The target is a lipocalin/cytosolic fatty-acid binding domain-containing protein from Neoheterodontei.

Target sequence: MKDLVGKWKLDWDRNDNFEEYLKAVGLNILFRKAGKAVVPTEVIEQVDDDTWSLYVTASVRHSHLKFRFGEEVHETTMDGRKCVSTFSVNDDGVLVQYQRSLNPSVPDTVITRKRSSSNLFIQEYEAVGTKVKSTRKFIRLES

Starting antibody Fv, numbered sequentially along each chain: VH: QVQLQESGAELVRPGASVKLSCKASGYNPPVFAINWVKQRPGQGLEWIGNIQPVLGRTNYNQKFKDKATLTVDKSSNTAYIQLSSPTSEDSAVYYCTRFTLYERYWGQGTTLTVSA VL: DIQLTQSPALMSASPGEKVTMTCSASSSVSRSYWYQQKPRSSPKPWIYLTSNLASGVPARFSGSGSGTSYSLTISSMEAEDAATYYCQQKKNSSPTFGGGTKLELK

The predicted pose of the binder on its target:
Amino acid sequence: MKDLVGKWKLDWDRNDNFEEYLKAVGLNILFRKAGKAVVPTEVIEQVDDDTWSLYVTASVRHSHLKFRFGEEVHETTMDGRKCVSTFSVNDDGVLVQYQRSLNPSVPDTVITRKRSSSNLFIQEYEAVGTKVKSTRKFIRLES
Amino acid sequence: QVQLQESGAELVRPGASVKLSCKASGYNPPVFAINWVKQRPGQGLEWIGNIQPVLGRTNYNQKFKDKATLTVDKSSNTAYIQLSSPTSEDSAVYYCTRFTLYERYWGQGTTLTVSA
Amino acid sequence: DIQLTQSPALMSASPGEKVTMTCSASSSVSRSYWYQQKPRSSPKPWIYLTSNLASGVPARFSGSGSGTSYSLTISSMEAEDAATYYCQQKKNSSPTFGGGTKLELK
Repeated sequence: MKDLVGKWKLDWDRNDNFEEYLKAVGLNILFRKAGKAVVPTEVIEQVDDDTWSLYVTASVRHSHLKFRFGEEVHETTMDGRKCVSTFSVNDDGVLVQYQRSLNPSVPDTVITRKRSSSNLFIQEYEAVGTKVKSTRKFIRLES
Repeated sequence: QVQLQESGAELVRPGASVKLSCKASGYNPPVFAINWVKQRPGQGLEWIGNIQPVLGRTNYNQKFKDKATLTVDKSSNTAYIQLSSPTSEDSAVYYCTRFTLYERYWGQGTTLTVSA
Repeated sequence: DIQLTQSPALMSASPGEKVTMTCSASSSVSRSYWYQQKPRSSPKPWIYLTSNLASGVPARFSGSGSGTSYSLTISSMEAEDAATYYCQQKKNSSPTFGGGTKLELK
């Protein structure tokens, strides 16, 4: 988990299938095209012994989640979905966010974050029950 | 705390279908895989495979891919292992487990006896 | 897939003796887990992340290692330490168990 600490920017050329993910979670074509064009920065920090924070910024939008493993966190996603997320670390050391949609007609999402190398982390989105998966690659920025 | 409660001991004839269960209680996020581990009498531990309840993804030890089928019932928070065409080689204790980086939870084990 | 070799397969120790058992991997791994198992019981978590004692494990136990070689040590054998110890390591999402070391009281 501590190996994900840092400031990370989406590598635009390494953003596989994200528009199809947005379609699976119910965004219309206008919002999907807008979301595809976004290049977010993610900042992951440890706030104290058991509390973590995730900042996501993109243009004029931002979100900030503070979380403890296993505890529910209410959020509105950058694309406007109201969700309840739980964060945990699996047996591979991967950060897993189970993002449960409060709208029952919208699929839940499983989001994984895994450091692939010192300068690269891999983020995967999967819409539950749809087999739609998106892989996003983030490059470490200097602090 | 997490508890993994397995079904009771089973005695079956060769070839009879058998399905063992593992019910999770307490806090058990459905994104964590449930593993199955086999231990024959007087022998070591063998990992059979796992299933991730939310996505339904399975991973199998190649040795067991034609023997075991792993499923889940999300509504009851219960994982299952089904053994095809049981033989005496399948007589063992079967454990369900939930592993995270920090935690190693084990069920109490289910003894399966396959006898003619 | 990795292969784990535990050594020795069987050993004896008198009360007070230092005990060391090893777990060797066929290729480098980043961490090891250890379990204690007594007859008719499920394996109990004993050591996690190479060197951390699970809850309730006596301080006479320790774990160490890196790369391909990991070990479990008992600084002073006690009667209740007689059991079979399994190592577990993971590479590429497939957990693997060692064959076990049976520790008997002399």

All structures and binding effects are computed rather than measured, and may be mistaken.

## Round 1

The variant with V to L at heavy position 54 and R to N at light position 31 probably binds far worse, according to the prediction. Heavy V54 rests against target Y98 and V128, while light R31 only grazes target D91. Leucine may crowd the first site, but the variant cannot be placed reliably on the target. The starting design remains the baseline.

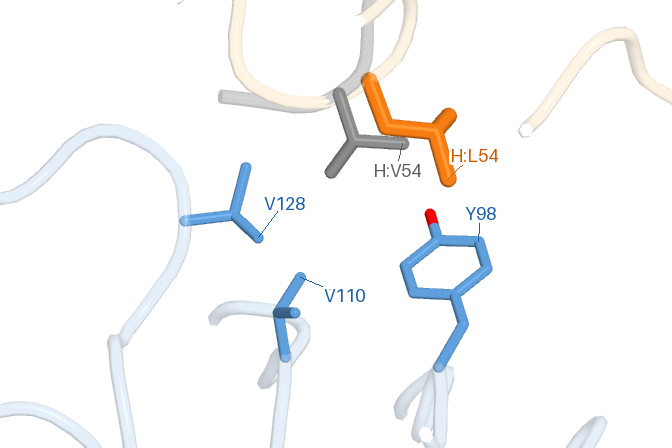
V to L at heavy position 54 is overlaid on the baseline pose near target Y98, V110 and V128, with the old side chain gray, the new orange and the target blue. These views use one predicted model apiece and draw its polar contacts as dashes; the text follows the consensus of the predictions, so the two can differ.

## Round 2

Swapping T to R at heavy position 100, L to Y at heavy position 101 and R to K at light position 31 is predicted to compromise affinity severely. In the baseline, heavy L101 lies against target V89 and G93 and forms a backbone hydrogen bond with target N90. Heavy T100 skims the same stretch, where arginine may be too long. No dependable pose emerges to separate the effects, and the swaps are dropped.

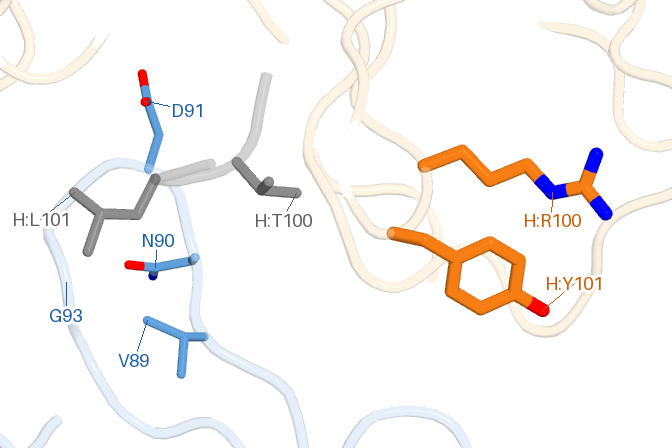
T to R at heavy position 100 and L to Y at heavy position 101 are overlaid near target V89, N90, D91 and G93.

## Round 3

Should V to F at heavy position 54 and F to R at heavy position 99 be adopted, the target is expected to be held far more weakly. Heavy F99 leans on target D91. Arginine might seem a natural partner for that acid, but it sacrifices the ring's packing, while phenylalanine may overfill the space beside target Y98 and V128. The new contacts are unresolved, and the baseline stands.

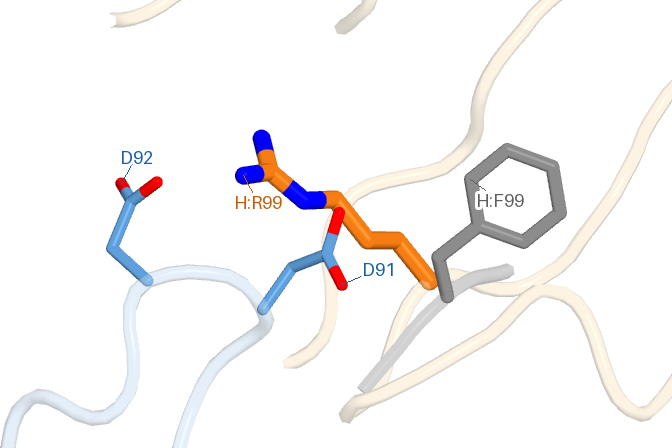
F to R at heavy position 99 is overlaid near target D91 and D92.

## Round 4

This round introduces T to Y at heavy position 100 and K to R at light position 90. Predicted affinity worsens sharply. Light K90 forms salt bridges with target D91 and D92. Since arginine preserves the charge, its shape or the added bulk at heavy position 100 may be responsible, although the modelled pose is too uncertain to tell. Neither swap is kept.

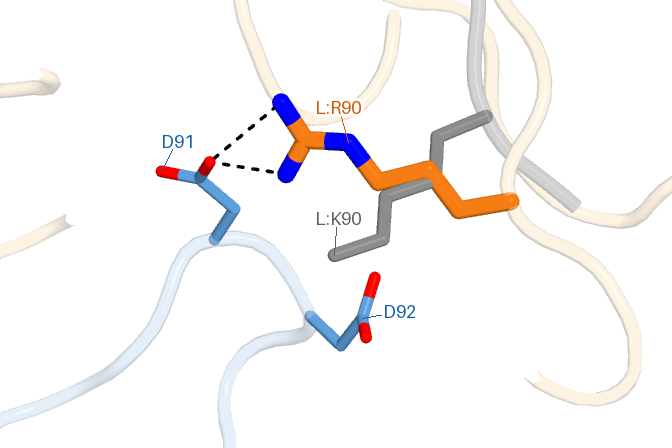
K to R at light position 90 is shown beside target D91 and D92.

## Round 5

With Y to L at heavy position 27, V to F at heavy position 54 and K to H at light position 90, the binder is expected to bind far less tightly. Heavy Y27 hydrogen-bonds to the backbone of target G70, which a leucine side chain cannot do, and mostly neutral histidine is an unlikely substitute in salt bridges. Enlarging heavy V54 again accompanies the loss of a credible pose. The baseline is unchanged.

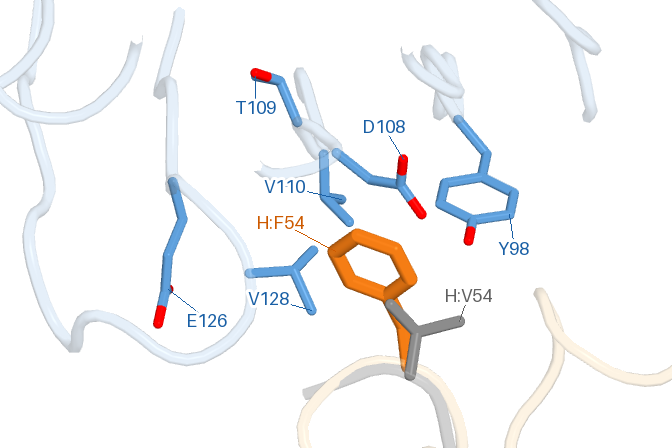
V to F at heavy position 54 is overlaid near target Y98, V110, E126 and V128.

## Round 6

Due to P to A at heavy position 30, F to Y at heavy position 99 and R to P at heavy position 104, the modelled interaction is badly undermined. Heavy P30 contacts target Y98, while heavy F99 and R104 converge on target D91. Proline cannot replace the arginine's salt bridge and may distort the loop, but no trustworthy structure confirms this. All three swaps are discarded.

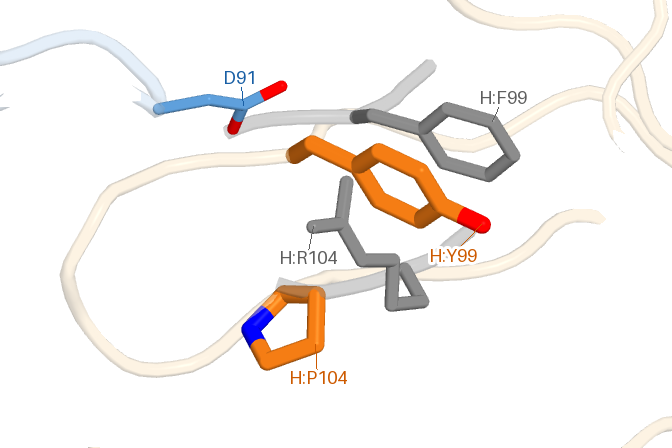
F to Y at heavy position 99 and R to P at heavy position 104 appear beside target D91.

## Round 7

The variant with L to Y at heavy position 101 and S to Y at light position 93 probably binds about equally, as computed. Heavy Y101 retains leucine's contacts and adds a backbone hydrogen bond with target V89. Light Y93 reaches target D92, unlike serine, and light R31 gains a salt bridge with target D91. These additions bring no evident benefit, so the baseline stays. The tolerance of tyrosine does suggest that the loss in round 2 involves the other swaps.

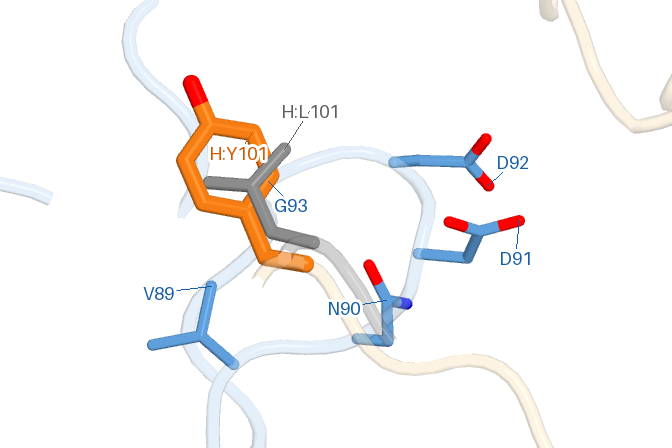
L to Y at heavy position 101 is shown along target V89 to G93.

## Round 8

Swapping F to Y at heavy position 32 and L to F at heavy position 55 is predicted to boost affinity. Heavy F55 meets target V110, E126 and V128, as leucine does, and its ring may cover this partly hydrophobic patch more fully. Heavy Y32 keeps target S88 but relinquishes V89 and N90. Nearby, heavy P29 settles against target T86 and Y98, while heavy Y27 leaves target G70 and heavy P30 leaves target Y98. Neither swap can be credited alone, and both enter the baseline.

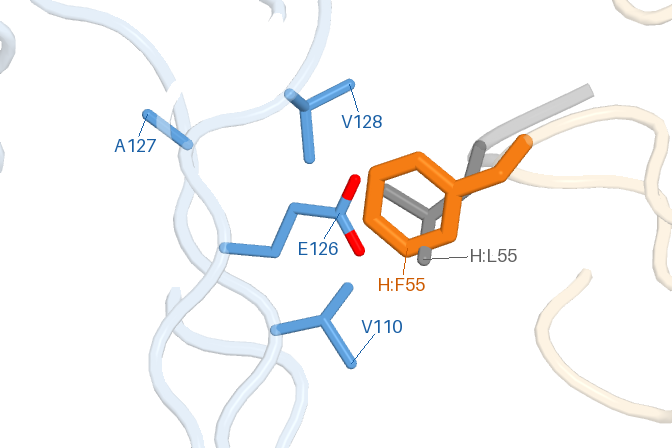
L to F at heavy position 55 is shown against target V110, E126 and V128.

## Round 9

Should P to S at heavy position 29, F to L at heavy position 55 and S to V at light position 32 be adopted, the predicted hold on the target weakens. Heavy S29 merely brushes target T86 and S88, although heavy P30 regains target Y98. Heavy L55 loses target V128, and light K90 loses its salt bridge to target D91. Light position 32 stays outside the interface. Reduced hydrophobic coverage at heavy position 55 is a plausible cause, and the swaps are set aside.

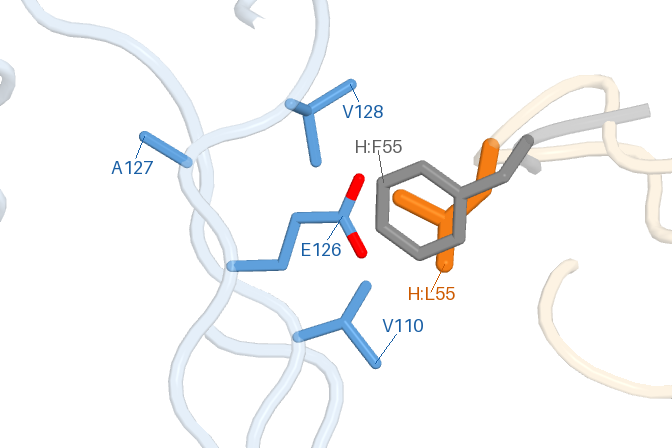
F to L at heavy position 55 is shown against target V110, E126 and V128.

## Round 10

The swaps here are Y to A at heavy position 32, L to I at heavy position 101 and R to K at light position 31. Computed affinity worsens. Heavy A32 no longer reaches target S88, heavy I101 keeps target V89 and N90 but loses G93, and light K31 lacks the hydrogen bond that arginine now makes to the backbone of target D91. Each loss may reflect shorter reach. The baseline is retained.

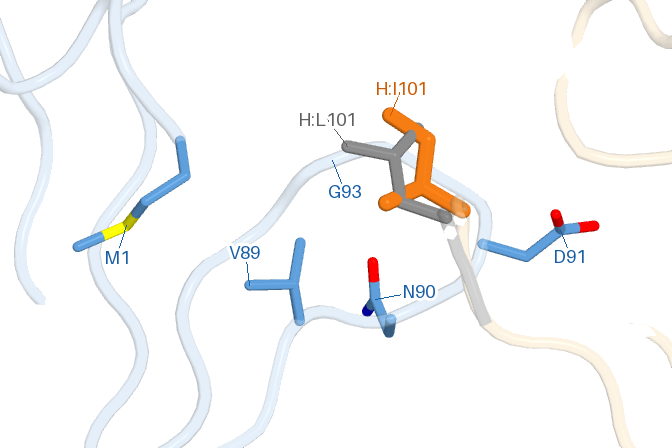
L to I at heavy position 101 appears beside target V89, N90 and G93.

## Round 11

With Y to K at heavy position 32 and F to L at heavy position 55, the binder is expected to bind much less tightly. The swaps remove one ring from target S88 and another from the patch around target V110. Lost aromatic packing would fit the preceding two rounds, although this variant has no well-defined pose. It is not carried forward.

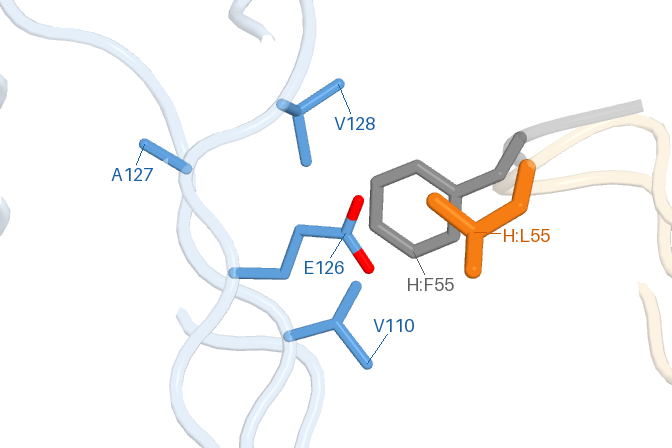
F to L at heavy position 55 is overlaid near target V110, E126 and V128.

## Round 12

Owing to P to W at heavy position 29, F to Y at heavy position 55 and L to H at heavy position 101, the predicted interaction is greatly undermined. Tryptophan may be too bulky beside target T86 and Y98, while the other swaps bring polar groups toward target valines 110, 128 and 89. Without a reliable structure these remain conjectures, and the baseline holds.

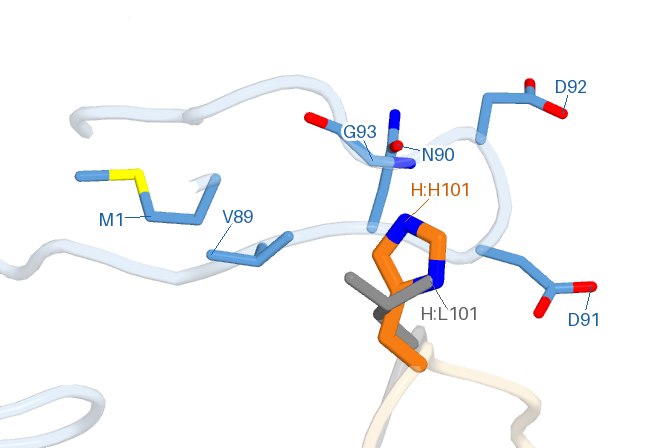
L to H at heavy position 101 is overlaid near target M1 and V89 to G93.

## Round 13

The variant with Q to L at heavy position 52 and K to S at light position 91 probably binds better, as modelled. Neither original residue contacts the target steadily, and of the replacements only light S91 grazes it, at D92. Heavy V54 shifts from target Y98 to V110, and light K90 gives up its salt bridge with target D91. The contacts do not explain the gain, which may be indirect. Both swaps join the baseline.

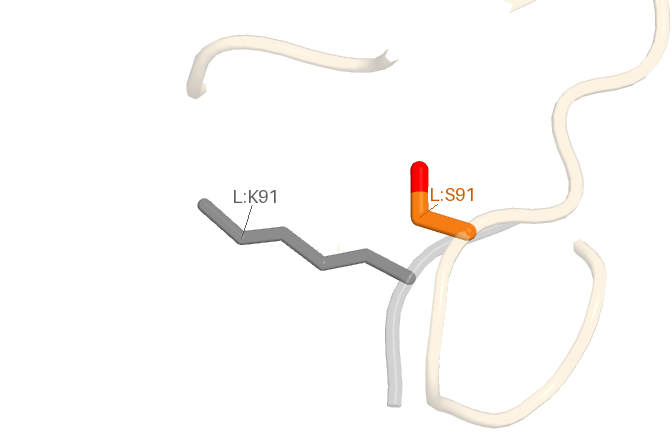
K to S at light position 91 is shown, with no target residue close enough to draw.

## Round 14

Swapping Y to M at heavy position 27, R to L at light position 31 and K to Q at light position 90 is predicted to compromise affinity severely. Heavy Y27 has no stable contact in this baseline, but light R31 hydrogen-bonds to the backbone of target D91 and light K90 pairs with target D92. Removing both positive charges beside this acidic loop is the likeliest cause, though the variant's placement is uncertain. The swaps are rejected.

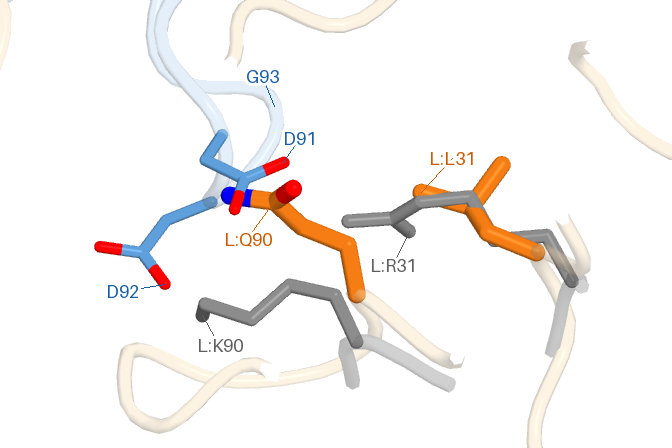
R to L at light position 31 and K to Q at light position 90 are overlaid near target D91, D92 and G93.

## Round 15

Should P to S at heavy position 29, S to V at light position 32 and N to K at light position 52 be adopted, the target is expected to be held more tightly. Heavy S29 trades proline's packing against target T86 and Y98 for a glancing touch on Y98, while heavy Y27 returns to target G70 and heavy T100 engages target N90. Neither light position makes steady contact before or after. Serine may let its loop relax, but the first two swaps also occur in the weaker variant of round 9, so the accompanying changes appear to matter. All three are kept.

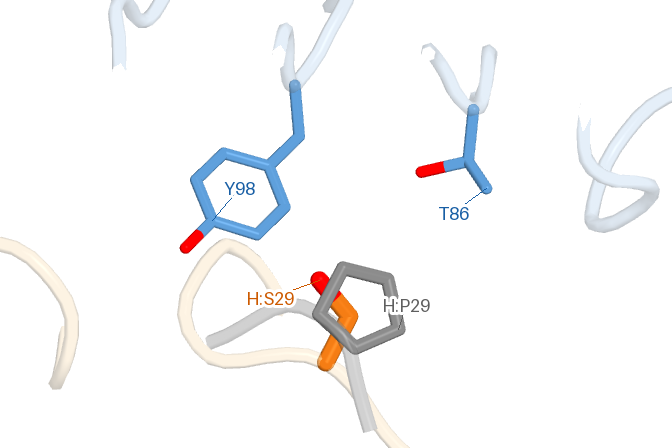
P to S at heavy position 29 is shown beside target T86 and Y98.

## The resulting design

The best design combines rounds 8, 13 and 15 and is predicted to bind far better than the start.

Final sequence: VH: QVQLQESGAELVRPGASVKLSCKASGYNSPVYAINWVKQRPGQGLEWIGNILPVFGRTNYNQKFKDKATLTVDKSSNTAYIQLSSPTSEDSAVYYCTRFTLYERYWGQGTTLTVSA VL: DIQLTQSPALMSASPGEKVTMTCSASSSVSRVYWYQQKPRSSPKPWIYLTSKLASGVPARFSGSGSGTSYSLTISSMEAEDAATYYCQQKSNSSPTFGGGTKLELK

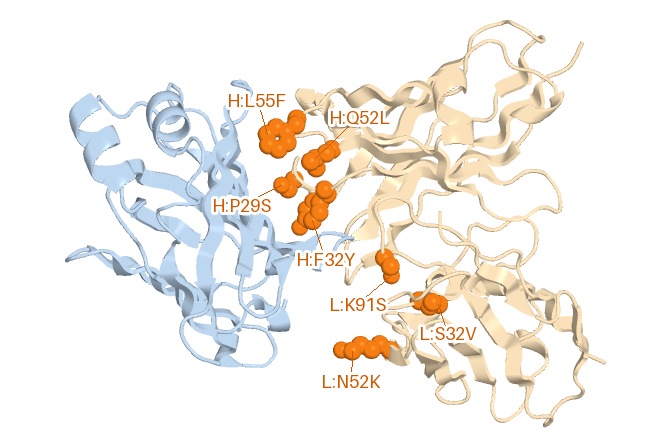
The whole final complex shows the target in pale blue, the binder in pale orange and the side chains changed from the start as orange spheres.

The predictions favor positive side chains around the target's acidic loop: heavy R104 and light R31 at target D91, and light K90 at target D92, with heavy F99 packing alongside. Heavy L101 pairs its backbone with target V89 and N90, a role tyrosine can also fill, flanked by compact heavy T100 and by heavy Y102 against target F69 and V89.

On the target's strands, they favor fitted hydrophobic and aromatic groups: heavy P30 and V31 around target Y98, small heavy V54 and aromatic heavy F55 over target V110 and V128, and heavy Y32 against target S88. Heavy R57 adds a salt bridge with target E126.

They disfavor variants that enlarge heavy V54 or T100, remove the rings at heavy positions 32 or 55, or strip the positive charges that contact the acidic loop. Because every swap comes with others, these preferences remain inferences, and additional contacts alone do not ensure tighter predicted binding.